The target was the tail assembly chaperone from Queuovirinae.

Target sequence: MEEFFTRQKACEGKKVPLYKPNGEPSEHWFKIRGVDSDQFKEAETAAKRKAIELAQIEDVKERAEAVRTTELACIAALVADWSFEQECTTDNVVNFLREAPQIADMVNRFAANRKSFFA

Starting nanobody, numbered sequentially along the chain: QVQLQESGGGLVQPGGSLRLSCAASGSFLGIFEMGWYRQAPGKQREQVATIIGFGVTIYADSVKGRFTISRDNAKNTVYLQMNSLKPEDTAVYYCNAFSPTGGGGYSESWGQGTQVTVSS

Computed backbone of the complex, before any changes:
């Protein structure tokens, strides 16, 4: 039975190396949870509720900025740990991903691939 | 740069239906908001329907209950299902999208438009 269970493997997460923007490897890594993780499911639920509130913002620029921040917070829930000296908090991860959107994209793609969490 | 291509426009009788598609391509780091606007001759471009993250939608009052916006995230494509079409819906329909840039900013992109004509 357990060979079909994706939830626990998604919660454990997997270390994934980070690459520099020029494509060169780095010594840094993220520990990335899968989309079936409890942490991501909770964050996704919270983000949906927030987006309903944000839809009432009339200013398109203000709404777009708030929607992006909400998306980044949801992606940050997939980051269980990292190699940087700073504490791996939601706020610190959101700030990093805002400046490194290519890594946010990589986190999403890795987390959505359930196969990556099975040896 | 996000490039947007609309399709699905055409001529339809009142009460008919059309489904518009807008596909995003090019070099970009994702899209966090997509929507449809329309412009009739001699009028300002107006918002029709927008889908923001997490499946939340916004509609103009004039199309509520008749139009449905949806998005296929895997294809970066947004759809506008238009039912119970009226002559007042005649316009060029434009797709737009918002994509993040480096430094925390974003860019807004527009398609070239697709003509929808509702006429007897």

All structures were generated by a model, and the effects on binding were predicted from those interfaces rather than measured.

The first variant combined the binder mutations L29A, E33W, F54I and P100D, and predicted binding was far weaker than at the start. Binder E33 had formed a salt bridge with target R63, while F54 had sat among target helix residues A47, K48, A51, T70, E71 and C74. L29 had rested on target P101 and Q102, and P100 on target R68. The variant could not be placed reliably, and no single mutation could be blamed.

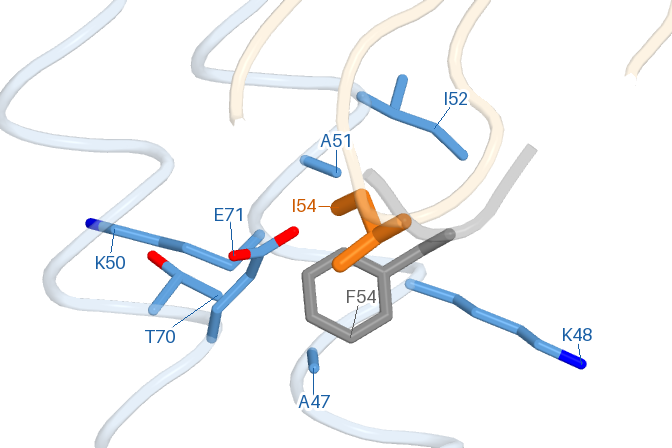
F54I overlaid on the earlier pose near target A47, A51 and E71, with the old side chain gray, the new one orange and target residues blue. Throughout, dashed lines are the polar contacts of just the one model drawn; the text follows the consensus of the predictions, so the two can differ.

F54I, I58W, T101W and G104D also made predicted binding far weaker. Binder I58 had lain against target A55 and R63, whereas T101 and G104 in CDR3 had only grazed the target. No dependable pose emerged. Losing the F54 ring was a plausible shared cause, though it was not isolated.

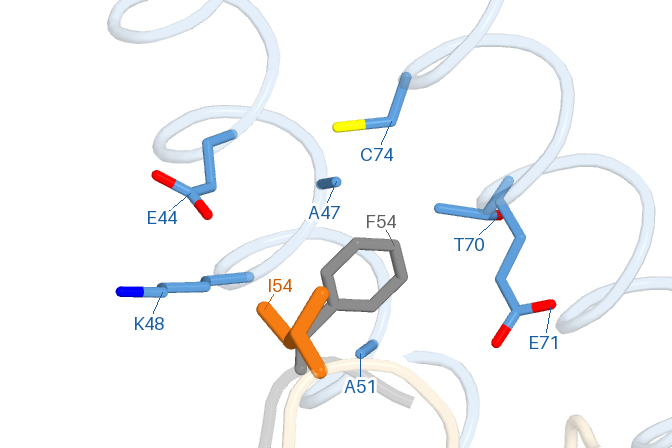
F54I overlaid on the earlier pose, beside target A47, K48, T70 and C74.

G102Y strengthened predicted binding and became the running best. The CDR3 glycine had brushed target P101, but the tyrosine found no lasting partner. Binder I52 traded target A51 and V67 for R63, and binder L29 left target P101. These shifts did not clearly explain the gain.

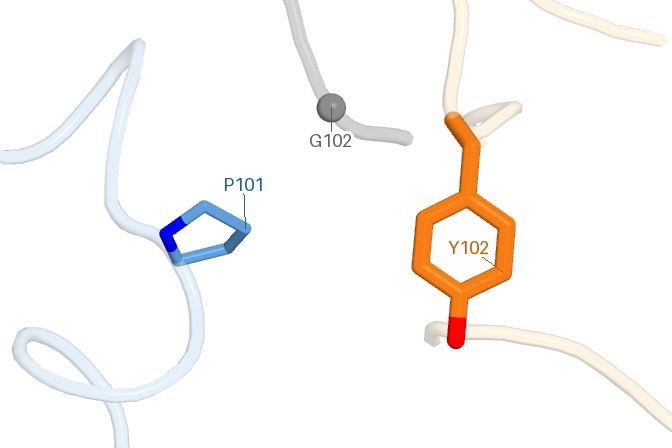
G102Y beside target P101.

With F54L, predicted binding was weaker than for the running best. Leucine at this CDR2 position kept target A47, A51, T70 and E71 but lost K48. It probably covered less of the helical surface than the broad, flat ring had.

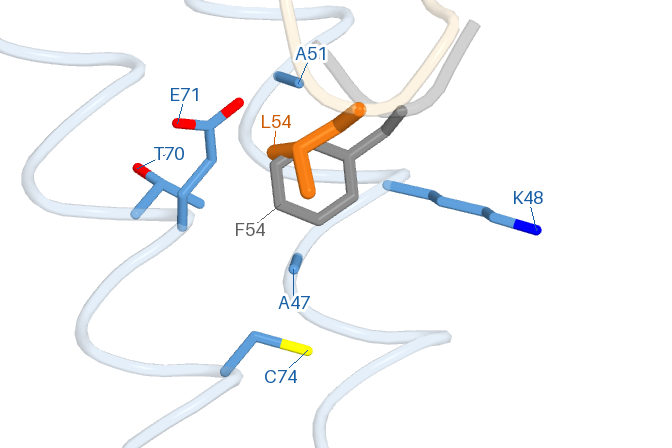
F54L among target A47, K48, A51, T70 and E71.

E33S, I52D, V56W and F98I together gave far weaker predicted binding, with no reliable pose. Serine removed the charge that had paired with target R63, and aspartate put a charge where binder I52 had packed against target A55 and R63. V56 had touched target A51 and I52, and F98 target V60. The effects could not be separated.

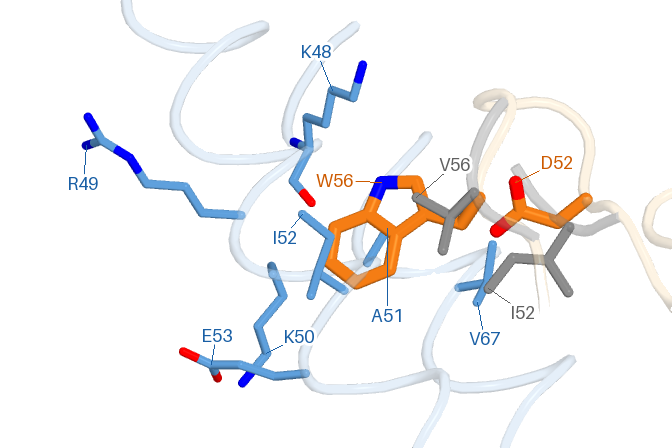
V56W and I52D overlaid on the earlier pose, near target A51, I52 and V67.

The CDR3 mutations F98V, P100R, G105T and S107E made predicted binding stronger, and all were carried into the running best. V98 reached target A64 as well as V60, which F98 had already touched. R100 and E107 gained marginal contact with target R98 and K61, respectively, while position 105 still had no steady partner. Binder E33 added packing against target R63, and E108 against target V60. A closer overall fit may have helped, but no mutation could be credited alone.

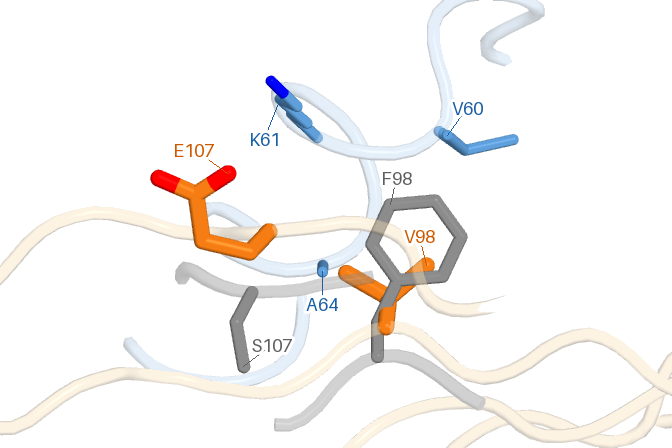
F98V and S107E with target V60, K61 and A64.

F32L, T50S, F54P and V56R left predicted binding far weaker. Binder F32 had leaned on target R68, and T50 had skimmed target R63. Proline removed the ring at 54, and arginine brought a long, charged side chain to the nonpolar patch at target A51 and I52. Either change might have disrupted CDR2 packing, but there was no trustworthy pose to check.

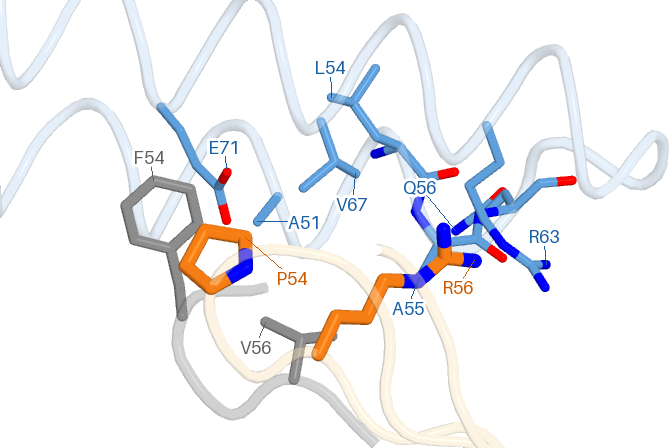
F54P and V56R overlaid on the earlier pose, near target A51, A55 and E71.

After G55D, predicted binding was essentially unchanged, and the mutation was not kept. Although this CDR2 position lay between F54 and V56, neither glycine nor aspartate engaged the target consistently.

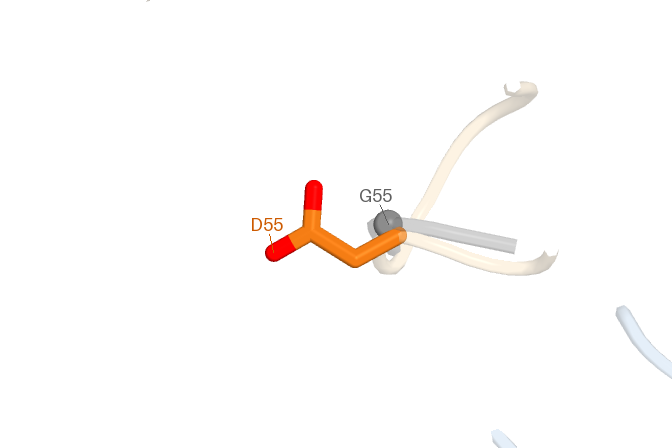
G55D, with no target residue close enough to be drawn.

A variant with E33D, F54L, R100A and E108I had far weaker predicted binding. D33 kept the salt bridge to target R63 but lost the glutamate's packing against R63 and A64, and L54 again missed target K48. A100 gave up a faint contact with target R98, while I108 kept target V60 and added K61. F54L had hurt less alone, suggesting that the other mutations added to the cost.

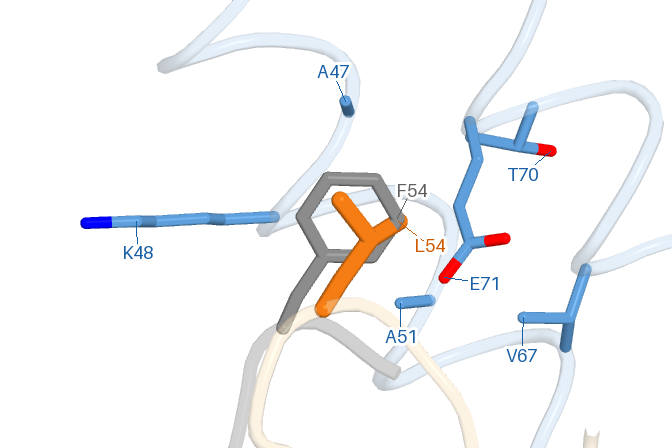
F54L with target A47, K48, A51, V67, T70 and E71.

L29S made no appreciable difference to predicted binding, so leucine stayed. This CDR1 residue no longer had a steady target contact in the running best, and serine created none.

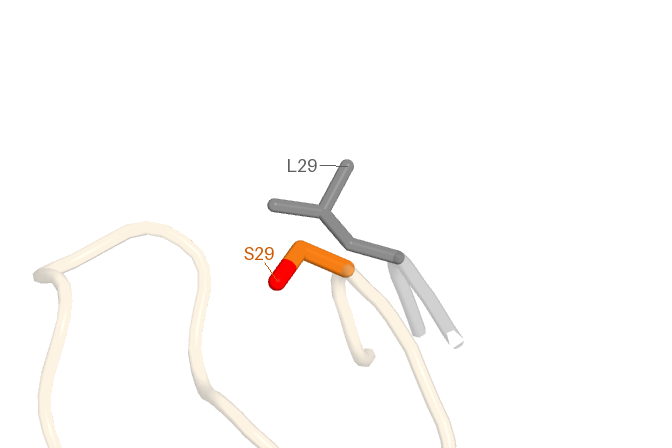
L29S, with no target residue within drawing distance.

E33I alone made predicted binding far weaker. The CDR1 glutamate had packed against target R63 and A64 and paired with the charge of R63. Isoleucine could not form that salt bridge, which likely explained why the nanobody no longer settled into a convincing pose.

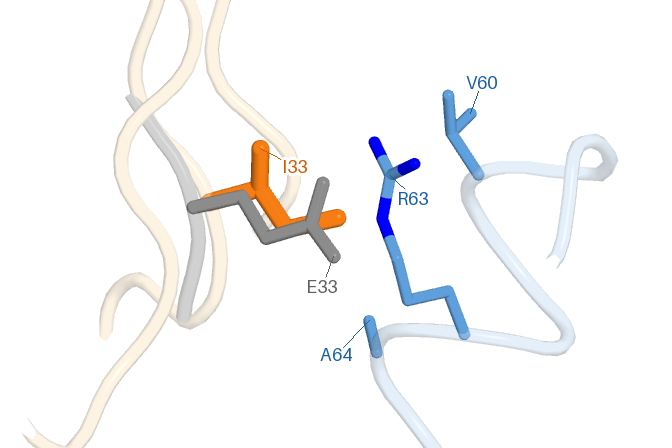
E33I overlaid on the earlier pose, near target V60, R63 and A64.

With E33Q, predicted binding was again far weaker. A hydrogen bond to target R63 replaced the salt bridge and packing. Binder I52, Y106 and E108 lost target R63, K61 and V60, respectively, and binder R100 moved near the like charge of target R68. Glutamine is about the size of glutamate but neutral, so the negative charge itself appeared to matter.

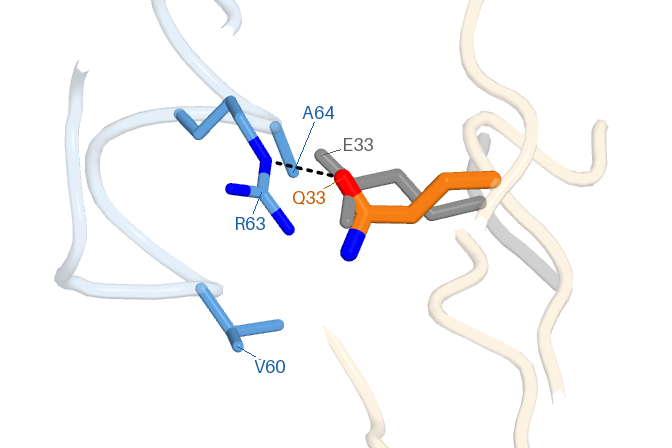
E33Q beside target V60, R63 and A64.

Combining E33R, F54I, V56W and R100E produced far weaker predicted binding and no credible placement. Position 33 now carried the same charge as its former partner, target R63, which probably contributed. The variant also removed the F54 ring, enlarged the side chain facing target A51 and I52, and reversed the charge near target R98.

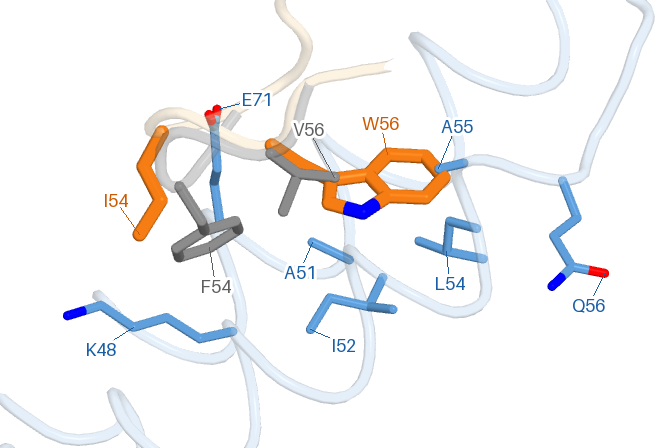
F54I and V56W overlaid on the earlier pose, near target K48, A51, I52 and E71.

F54Y weakened predicted binding. Tyrosine retained target A47, K48, A51 and E71 but lost T70. An aromatic ring was evidently not sufficient, and the added hydroxyl may have been too bulky or polar for this site.

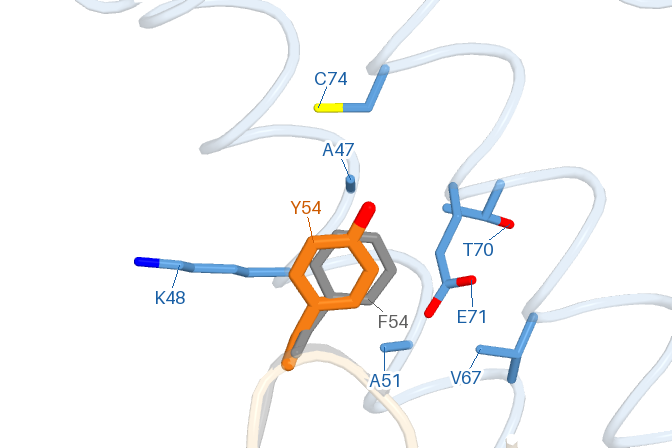
F54Y among target A47, K48, A51, T70 and E71.

For I52L, G53I, F54Y and Y106F, predicted binding was far weaker. L52 kept target A55 and R63, and I53 packed against target V67, which glycine had only brushed. However, Y54 held only target A47 and K48, and F106 lost target K61. Binder E33 and V98 also lost some packing, and R100 approached target R68. New contacts, F32 with target V67 and a salt bridge from R100 to target D105, did not compensate. Bulk at 53 may have displaced the neighboring ring.

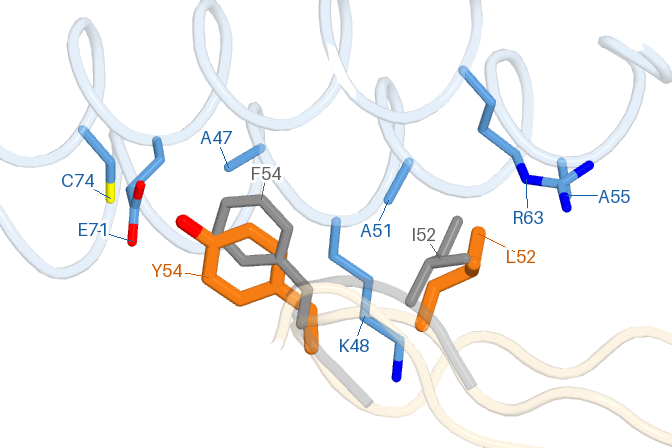
F54Y and I52L with target A47, K48, A51, A55 and R63.

Y106K gave weaker predicted binding. The CDR3 tyrosine had lain across target K61, A64 and E65. Lysine kept A64 and E65 and formed a salt bridge with E65, but lost K61. Binder V98 and E108 lost target A64 and V60, respectively, while F32 gained target A64 and R100 neared target R68. The new charge pair apparently could not replace the packing that came with the ring.

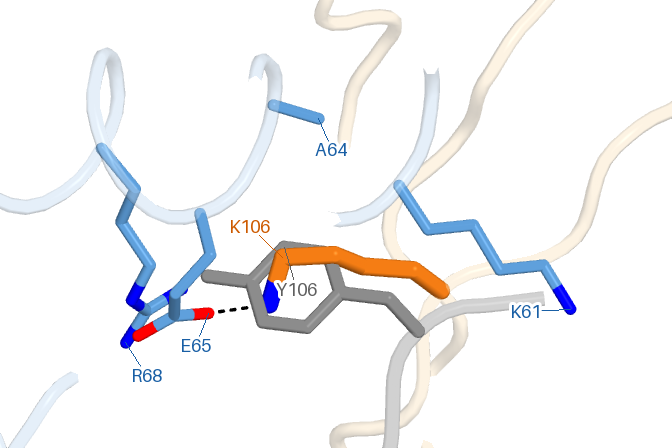
Y106K beside target K61, A64, E65 and R68.

With F32G, predicted binding was stronger, and the mutation joined the running best. The CDR1 ring had rested on target R68, whereas glycine made no lasting contact. Binder F54 regained target C74 and V98 added target K61, although E33 lost its packing against target R63 and R100 lay close to the like-charged target R68. Removing the ring may have let other residues seat better.

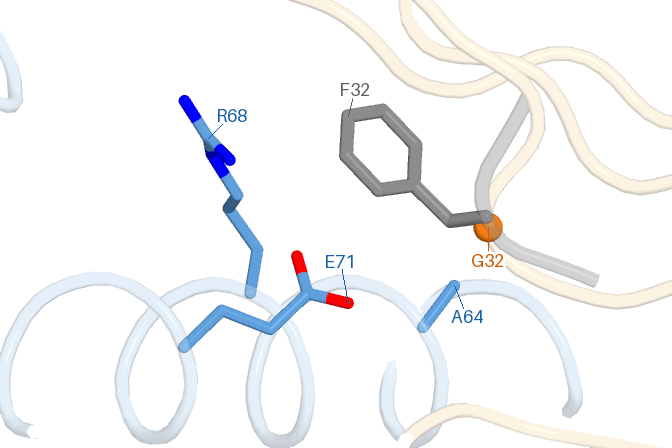
F32G near target A64, R68 and E71.

E33I, F54Y, I58V and R100Y made predicted binding far weaker, and no reliable pose was found. The original residues had supplied the salt bridge to target R63, the ring packing around target A51, and contacts with target A55 and R68, respectively. E33I and F54Y had each hurt alone and probably did so here.

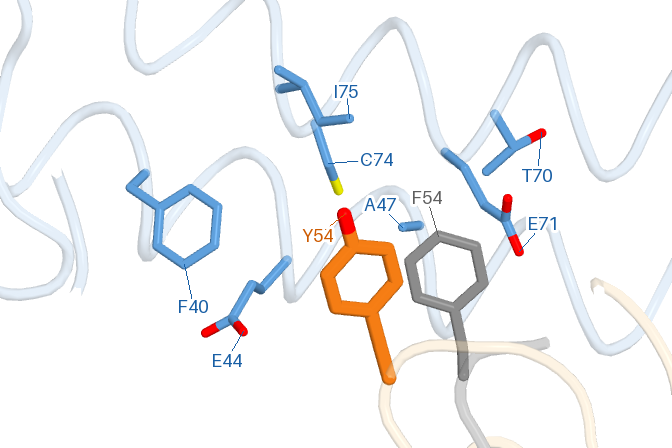
F54Y overlaid on the earlier pose, near target A47, T70, E71 and C74.

The best design overall carried F32G, F98V, P100R, G102Y, G105T and S107E. Its predicted binding was far stronger than that of the starting nanobody, and its interface was modelled with confidence.

Final sequence: QVQLQESGGGLVQPGGSLRLSCAASGSFLGIGEMGWYRQAPGKQREQVATIIGFGVTIYADSVKGRFTISRDNAKNTVYLQMNSLKPEDTAVYYCNAVSRTYGGTYEESWGQGTQVTVSS

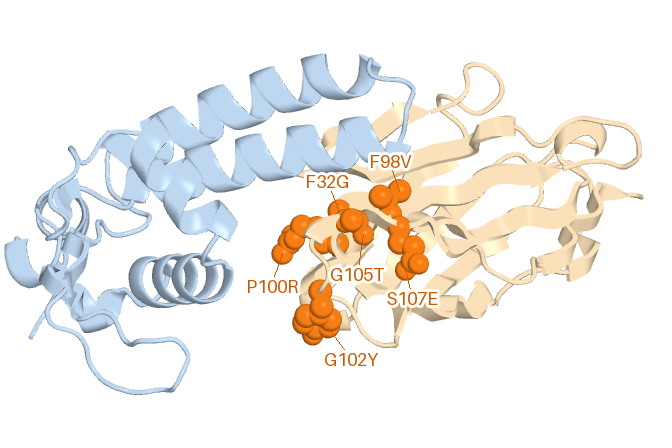
The whole final complex, with the target pale blue, the binder pale orange and side chains that differ from the start as orange spheres.

The predictions favored a binder with glutamate at 33, paired with target R63, and phenylalanine at 54, set among target A47, K48, A51, T70, E71 and C74. Tyrosine at 106, spanning target K61, A64 and E65, was preferred to lysine. Aliphatic binder residues I52, V56 and I58 covered target A51, I52, A55 and R63, although none was tested alone. Glycine was favored over phenylalanine at 32. V98, against target V60, K61 and A64, and R100, against target R68, arrived in a favorable group, so their individual value remained uncertain.

The predictions argued against removing the negative charge at 33, replacing F54 even with leucine or tyrosine, and trading the ring at 106 for a salt bridge. Every combination that altered 33 or 54 had far weaker predicted binding, and the gains came from adjusting CDR3 and position 32 while those anchors stayed in place.